Replacing residues in a nanobody against a bacterial DUF1795 protein

The target is a bacterial DUF1795 domain-containing protein: MSKSYEGDGLQFQYPTSWTLEREENENGWGITIQSPGTAFVLIVCDQDMPDSEELADATLQALKNDYPGLEFDPVIEDLCGQPSVGHNIQFFSLDLGNSCKTRCVYSQEGTILILSQVSDLEIEKYGPAMQALSSSLKIDDE

The starting nanobody, numbered sequentially rather than by an antibody scheme, is: QVQLVESGGGLVQAEGSLRLSCLVSGDTFSKSALGWYRQAPGKQREFVARITSRGSIKYADSVRGRFTISKDNSKKTLYLQMGSLQPEDTAVYYCRLVYRGSYWGQGTQVTVSS

Backbone model:
Amino acid sequence: MSKSYEGDGLQFQYPTSWTLEREENENGWGITIQSPGTAFVLIVCDQDMPDSEELADATLQALKNDYPGLEFDPVIEDLCGQPSVGHNIQFFSLDLGNSCKTRCVYSQEGTILILSQVSDLEIEKYGPAMQALSSSLKIDDE
Amino acid sequence: QVQLVESGGGLVQAEGSLRLSCLVSGDTFSKSALGWYRQAPGKQREFVARITSRGSIKYADSVRGRFTISKDNSKKTLYLQMGSLQPEDTAVYYCRLVYRGSYWGQGTQVTVSS
Repeated sequence: MSKSYEGDGLQFQYPTSWTLEREENENGWGITIQSPGTAFVLIVCDQDMPDSEELADATLQALKNDYPGLEFDPVIEDLCGQPSVGHNIQFFSLDLGNSCKTRCVYSQEGTILILSQVSDLEIEKYGPAMQALSSSLKIDDE
Repeated sequence: QVQLVESGGGLVQAEGSLRLSCLVSGDTFSKSALGWYRQAPGKQREFVARITSRGSIKYADSVRGRFTISKDNSKKTLYLQMGSLQPEDTAVYYCRLVYRGSYWGQGTQVTVSS
């Protein structure tokens, strides 16, 4: 079962068992879509509209500060009908491996970061839902 | 294919005014988010102001109340009216267009003398 979100120039679908919370942040807003487990998706709008590569690199650097041994691969792929840039990231937290993906795209309101993360122990359980959410994501470009 | 050309920069006395223009080629102007950014010597480029295709406007705190962003869709021109200029406003000013990607002009120098 899935729900739809429509607002902030965004549309996406997510499982009814997950929770969605929206908050204002320093230069825009953030939406967290949290599974019952370790999986979550974070969508952040930076209304100062940094370059997508700058936002992706800043996000990676913040993770490196918290997890110095992380591994990453740069990724360029289409998302929301436009090119996206970001990273596929692996790191350990409390001896548990985690898989994190970051992707940055543009919207009318700002530069959008989409971050999805799940522990390696739960990737089979929640991975399909995280992928379905990402595939359903649309950004208004009117 | 999209090109942006800034003009209107120059030297101006503190407390003075200046109007920047950005002419945009191509047919995406009215559909795009448009903005101004600036870069002072030795600093990172910073956000100044942005106007969306629907007319929603945001300013950086440092310029709110002194600068006005506007556009003219028929002329495909983005404007920045700068008032109460101070020496710390000295920078190269860049216009930017965002429509399924990001495009920058080459910049115009604004110098504010004390």

All structures and binding changes described here are computed predictions, not experimental observations.

The first mutant makes three replacements in the nanobody: K to Q at position 31, R to K at position 54 and R to V at position 100. The K31 backbone hydrogen-bonds to target Q108, R54 grazes target E142, and R100 forms a salt bridge with target D141. In silico, the mutant greatly underperforms the starting design, which remains the running best. No reliable binding arrangement emerges. Valine cannot keep the salt bridge, which may matter, but the three effects cannot be separated.

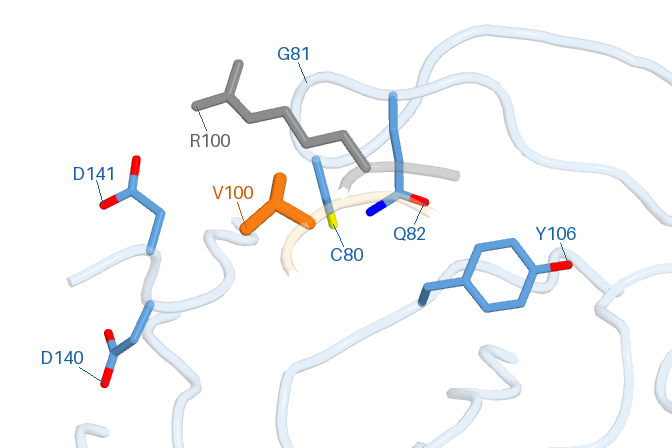
R to V at position 100, with the old side chain gray, the new one orange, and target residues including Q82, Y106 and D141 blue. The close-ups each come from a single predicted structure, whose polar contacts are dashed; the text counts only contacts that most of the models share.

The next mutant has R to L at position 96, in CDR3. This arginine pairs with target D51 and hydrogen-bonds to target Y106 and the target's M49 backbone. Leucine underperforms by a wide margin in silico and is dropped. The modelled complex becomes uncertain, probably because a hydrocarbon side chain supplies neither the charge nor the hydrogen bonds.

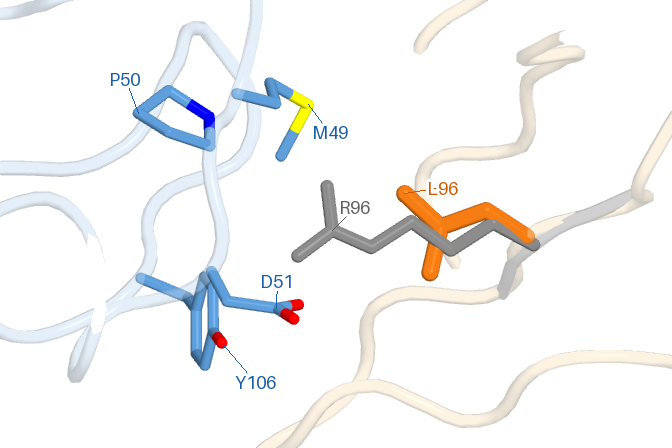
R to L at position 96, laid onto the earlier pose beside target M49, D51 and Y106.

In CDR2, K to R at position 58 replaces a lysine that rests against target Q47 and forms a salt bridge with target D48. This mutant strongly outperforms in silico and becomes the running best. R58 keeps the salt bridge, while other contacts shift. Binder R50 gains hydrogen bonds to the target backbone at E26 and Q47. At target Q108, binder A33 trades packing for a backbone hydrogen bond, and binder S53 loses its hydrogen bonds. Arginine's broader charged group may help by seating the nanobody differently.

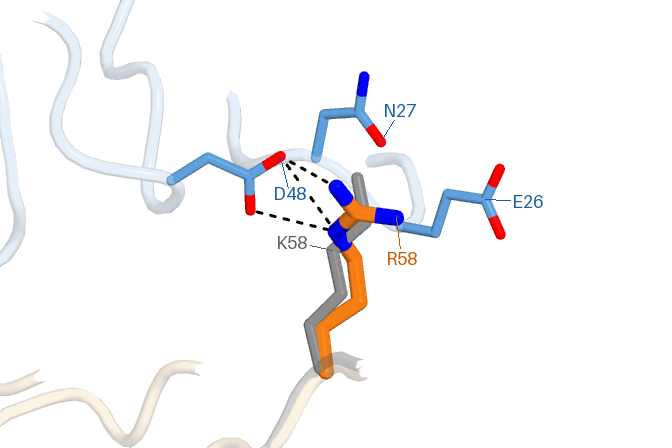
K to R at position 58, with the old binder laid onto the new pose near target E26, N27 and D48.

With R58 in place, three CDR3 replacements follow: Y to E at position 99, R to K at position 100 and G to P at position 101. Y99 lies against target Q108 and D141 and hydrogen-bonds to the target backbone at S107 and D141. R100 touches D141 too and bonds to the backbones of target C80 and I139, while G101 skims target Y106. The combination underperforms heavily in silico, has no dependable placement and is discarded. Glutamate may repel D141, or proline may distort the loop.

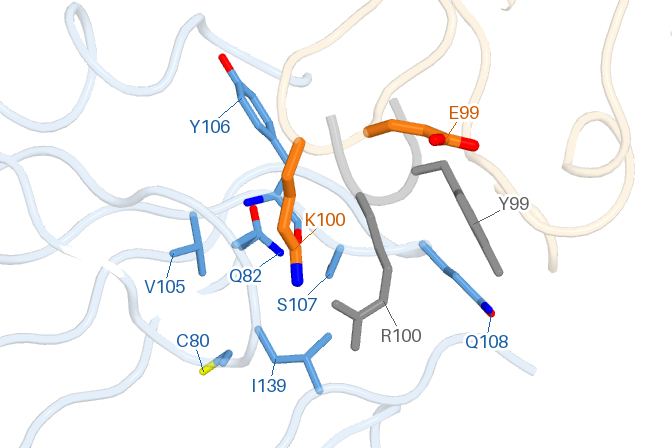
Y to E at position 99 and R to K at position 100, laid onto the earlier pose near target C80, S107, Q108 and I139.

Another mutant combines T to I at position 28, A to P at position 33 and G to E at position 101. T28 has no lasting target contact, A33 touches target M49 and shares a backbone hydrogen bond with target Q108, and G101 only brushes target Y106. It outperforms the running best in silico, and all three replacements are carried forward.

P33 packs against both M49 and Q108, while I28 and E101 add no contacts. Binder K31 and S53 gain contacts with Q108, and binder T52 with target E109, although binder Y37, F47 and Y99 give up some of theirs. Proline's compact ring may fit here and steady CDR1, but its contribution is not isolated.

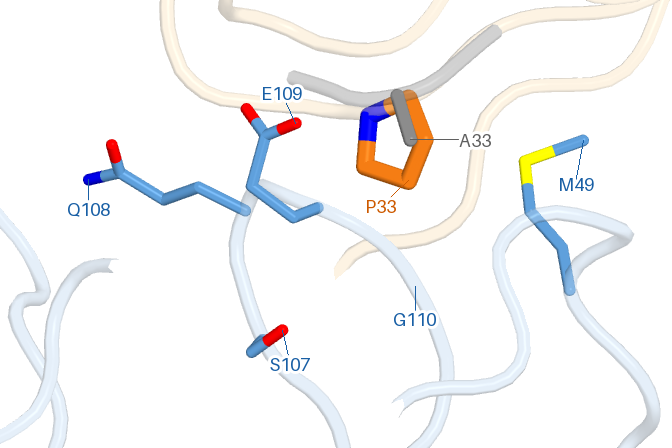
A to P at position 33, with target M49, Q108 and E109.

P to Y at position 33 then puts an aromatic side chain where proline meets target M49 and Q108. The result is severe underperformance in silico, so proline stays. Y33 touches M49 but not Q108, and binder K31 and R50 lose contacts as well. The large ring probably pushes its neighbors out of position.

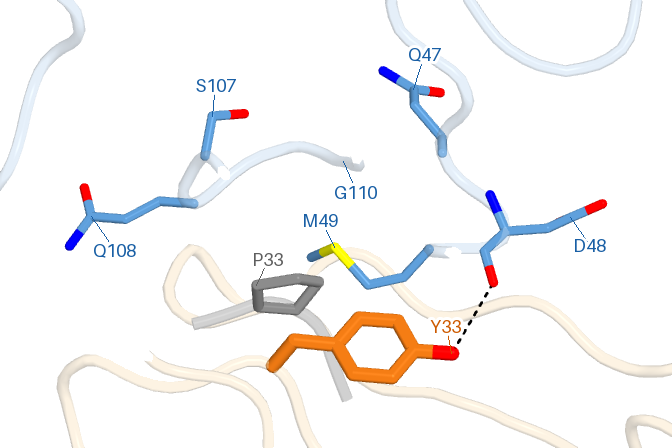
P to Y at position 33, with target Q47, D48, M49 and Q108.

S to E at position 56 replaces a CDR2 serine that hydrogen-bonds to target Q47. In silico this mutant underperforms badly and is set aside. Its position on the target is unresolved. A longer, negative side chain plausibly suits this spot poorly, since the acidic target E109 is nearby.

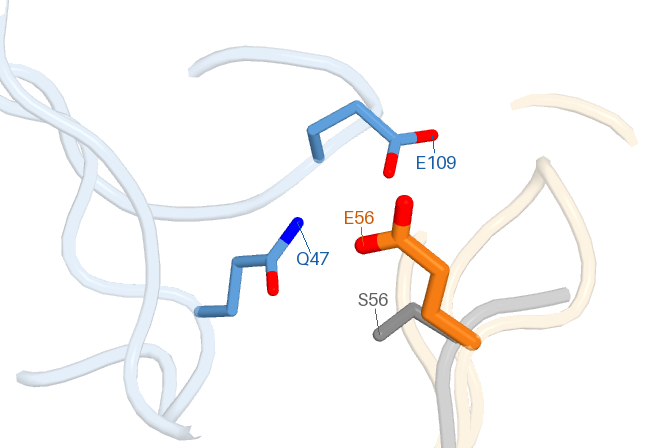
S to E at position 56, laid onto the earlier pose beside target Q47 and E109.

The next mutant carries S to N at position 32, R to Y at position 50 and R to H at position 96. S32 hardly reaches target Q108. R50 pairs with target D48 and bonds to the target backbone at E26 and Q47, while R96 pairs with target D51 and bonds to the backbone of target M49. The set underperforms by far in silico and is not kept. No trustworthy complex is predicted, and removing both positive charges from an acidic surface is a likely cause.

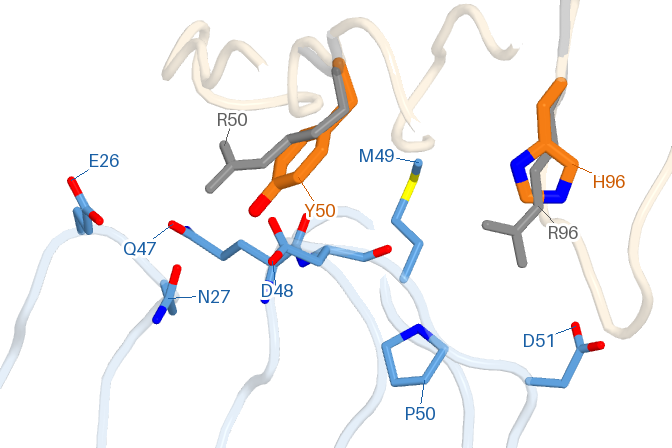
R to Y at position 50 and R to H at position 96, laid onto the earlier pose near target E26, D48, M49 and D51.

R to W at position 50 changes only the arginine that engages target E26, Q47 and D48. Tryptophan greatly underperforms in silico, leaving the running best unchanged and yielding no clear binding geometry. Its rigid, neutral ring can donate a hydrogen bond, but presumably cannot stand in for arginine's charge and flexible reach.

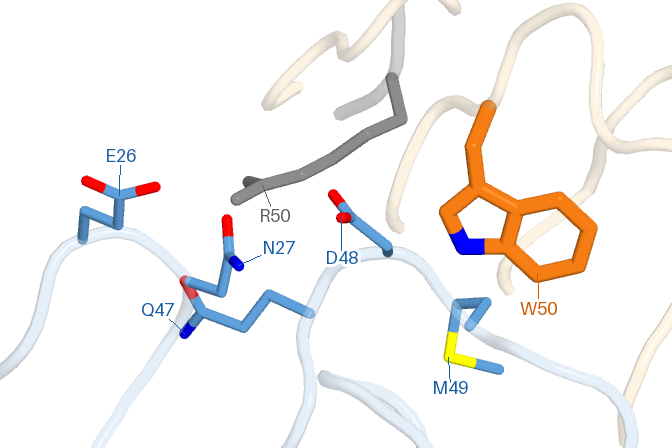
R to W at position 50, with target E26, Q47 and D48.

In CDR1, K to R at position 31 exchanges a lysine that leans on target Q108 and hydrogen-bonds to the backbone of target D141. The mutant roughly matches the running best in silico, and lysine is retained. R31 preserves these contacts and also touches target E142. Either long, positive side chain seems to serve, with little gained from the added contact.

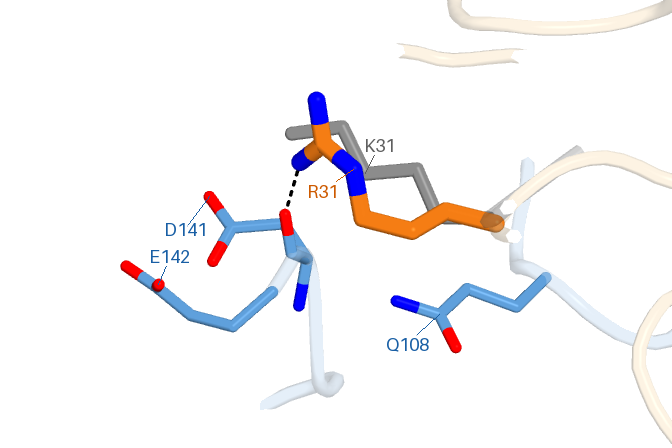
K to R at position 31, with target Q108, D141 and E142.

P to Y at position 33 now appears alongside R to D at position 96 and S to N at position 102. P33 sits against target M49 and Q108, R96 engages target M49 and D51, and S102 hydrogen-bonds to D51. Together they underperform sharply in silico and are dropped, with no settled placement. Tyrosine was already costly alone, and aspartate probably adds repulsion where arginine attracted D51.

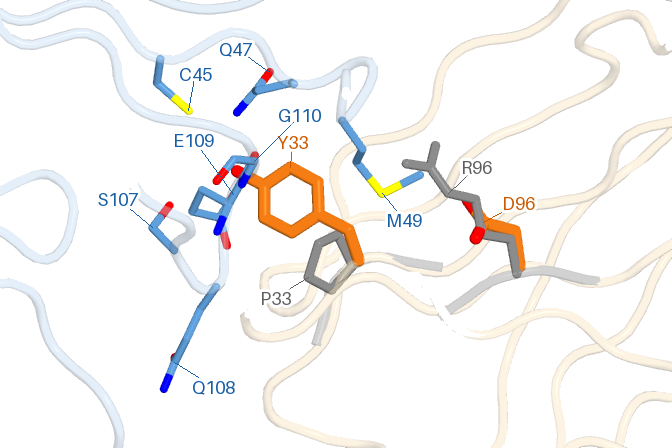
P to Y at position 33 and R to D at position 96, laid onto the earlier pose near target Q47, M49 and Q108.

R to L at position 50 puts a branched hydrocarbon in place of the arginine linked to target D48 and the backbones of target E26 and Q47. In silico, leucine underperforms by a large margin, and arginine stays. The binding arrangement is again uncertain. Since the smaller leucine fares poorly just as tryptophan does, lost polar interactions seem a better explanation than bulk alone.

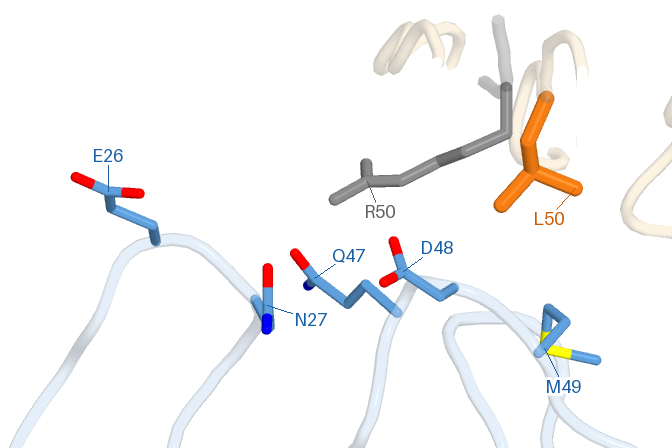
R to L at position 50, with target E26, Q47 and D48.

P to N at position 33 introduces a modestly sized polar residue where proline packs against target M49 and Q108. This mutant strongly underperforms in silico and is not adopted. N33 keeps both contacts and even bonds to the backbone of target S107, but binder K31, R50 and T52 lose contacts. The new bond may not repay the cost of burying an amide and giving up proline's rigidity.

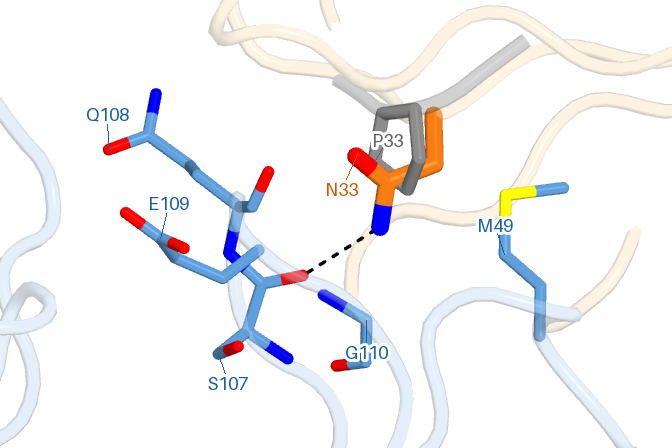
P to N at position 33, with target M49, S107 and Q108.

S to A at position 53 removes a hydroxyl from CDR2. The serine rests on target Q108 and hydrogen-bonds to its backbone and to target E109. Alanine outperforms serine in silico and joins the running best. A53 retains the packing and the backbone-to-backbone bond with Q108, and bonds to E109 through its own backbone. The main chain appears to do the essential work, and a methyl group may be easier to bury than a hydroxyl.

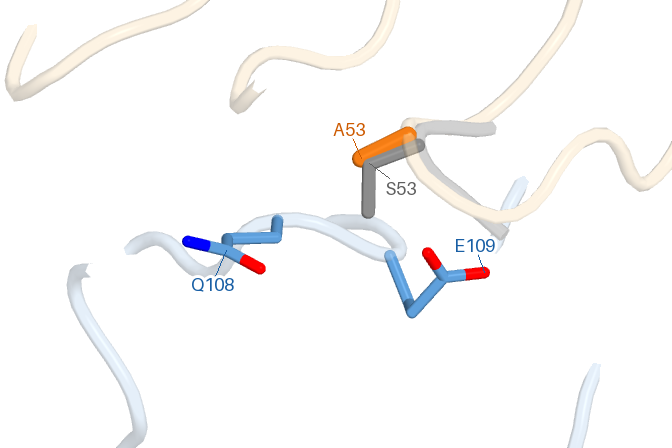
S to A at position 53, with target Q108 and E109.

Next door, R to P at position 54 replaces an arginine that now touches target D8 and holds target E109 through a salt bridge and a backbone hydrogen bond. The mutant underperforms in silico, so R54 remains. P54 merely packs against E109, and binder T52 also loses its hydrogen bond to that residue. Proline has neither a charge nor a backbone NH, which likely explains the decline.

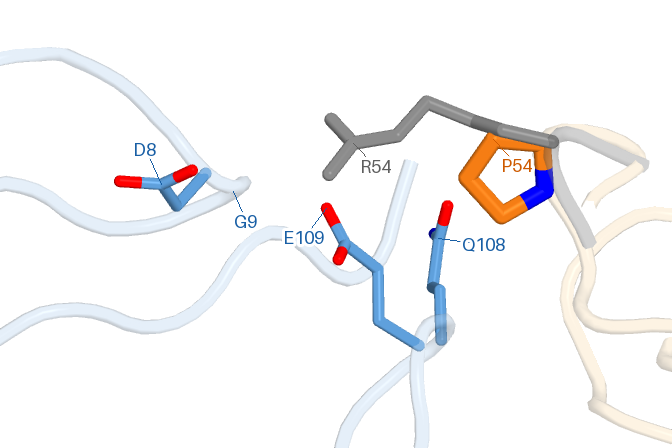
R to P at position 54, with target D8, G9, Q108 and E109.

S to Y at position 32 enlarges a CDR1 residue that scarcely meets target Q108. Tyrosine underperforms heavily in silico and is left out. It packs against target S107 and Q108, and binder P33, Y37 and R50 gain contacts. However, binder K31 loses its hold on target Q108 and D141, and binder Y99 loses a hydrogen bond to D141. The ring may displace interactions worth more than those it creates.

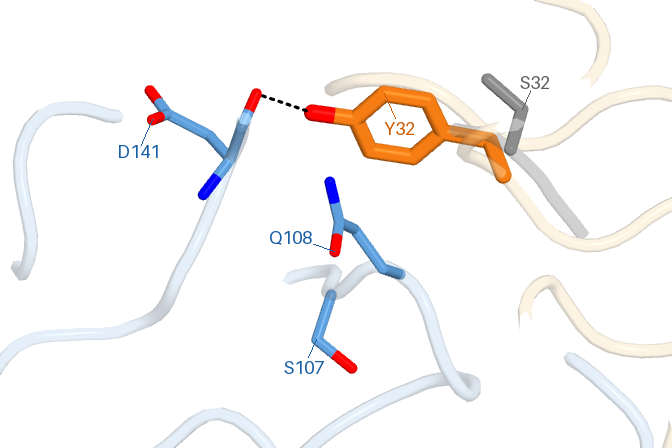
S to Y at position 32, with target S107, Q108 and D141.

P to F at position 33 swaps the proline against target M49 and Q108 for a nonpolar aromatic residue. In silico the mutant greatly underperforms, and proline is kept. F33 lies against target D48 and M49 and no longer on Q108, while binder K31 and T52 lose packing. K31 also exchanges its hydrogen bond to target D141 for one to Q108. The resemblance to tyrosine's outcome suggests that ring size is the difficulty for both.

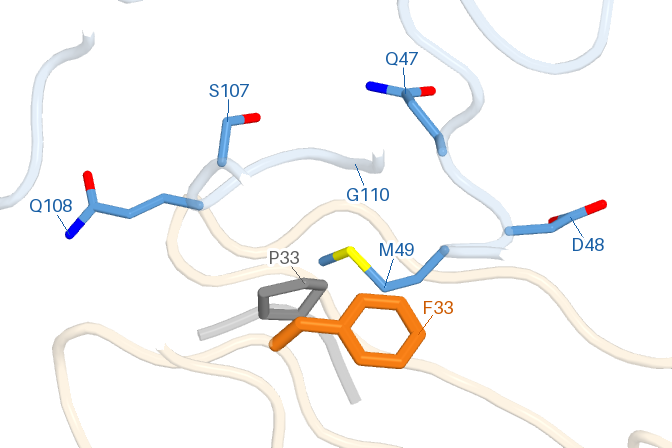
P to F at position 33, with target D48, M49 and Q108.

The best design overall carries T to I at position 28, A to P at position 33, S to A at position 53, K to R at position 58 and G to E at position 101. It far outperforms the starting nanobody in silico, and its interface is predicted with confidence.

Its sequence is: QVQLVESGGGLVQAEGSLRLSCLVSGDIFSKSPLGWYRQAPGKQREFVARITARGSIRYADSVRGRFTISKDNSKKTLYLQMGSLQPEDTAVYYCRLVYRESYWGQGTQVTVSS

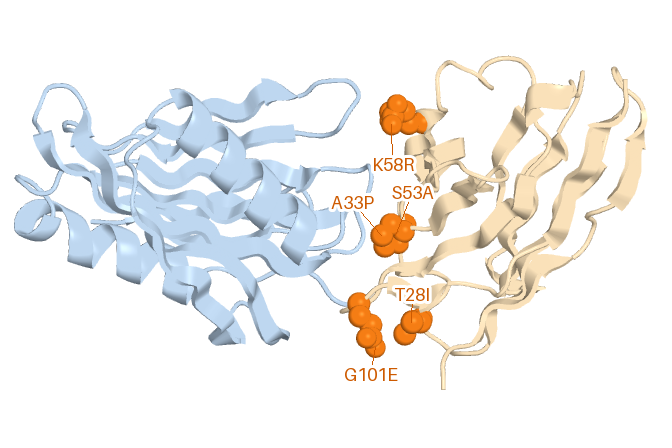
The final complex, with the target pale blue, the binder pale orange and the side chains that differ from the start as orange spheres.

The predictions favor a binder that meets this target's acidic loops with arginines: R50 and R58 at target D48, R96 at target D51, R54 at target E109 and R100 at target D141. Single replacements support this most strongly at positions 50, 58 and 96, whereas position 100 changes only in combination. Position 31 accepts lysine or arginine.

Around target M49, Q108 and E109, the predictions favor compact binder residues: serine at 32, proline at 33 and alanine at 53, with T52 and the CDR2 backbone supplying hydrogen bonds. In CDR3, V98 covers target M49 and Y106, Y99 engages target D141, and S102 bonds to target D51.

They disfavor aromatic rings at binder positions 32 and 33, asparagine at 33, proline at 54, glutamate at 56 and hydrophobic substitutes for R50 or R96. An added contact does not ensure better predicted binding, especially when neighboring residues lose theirs.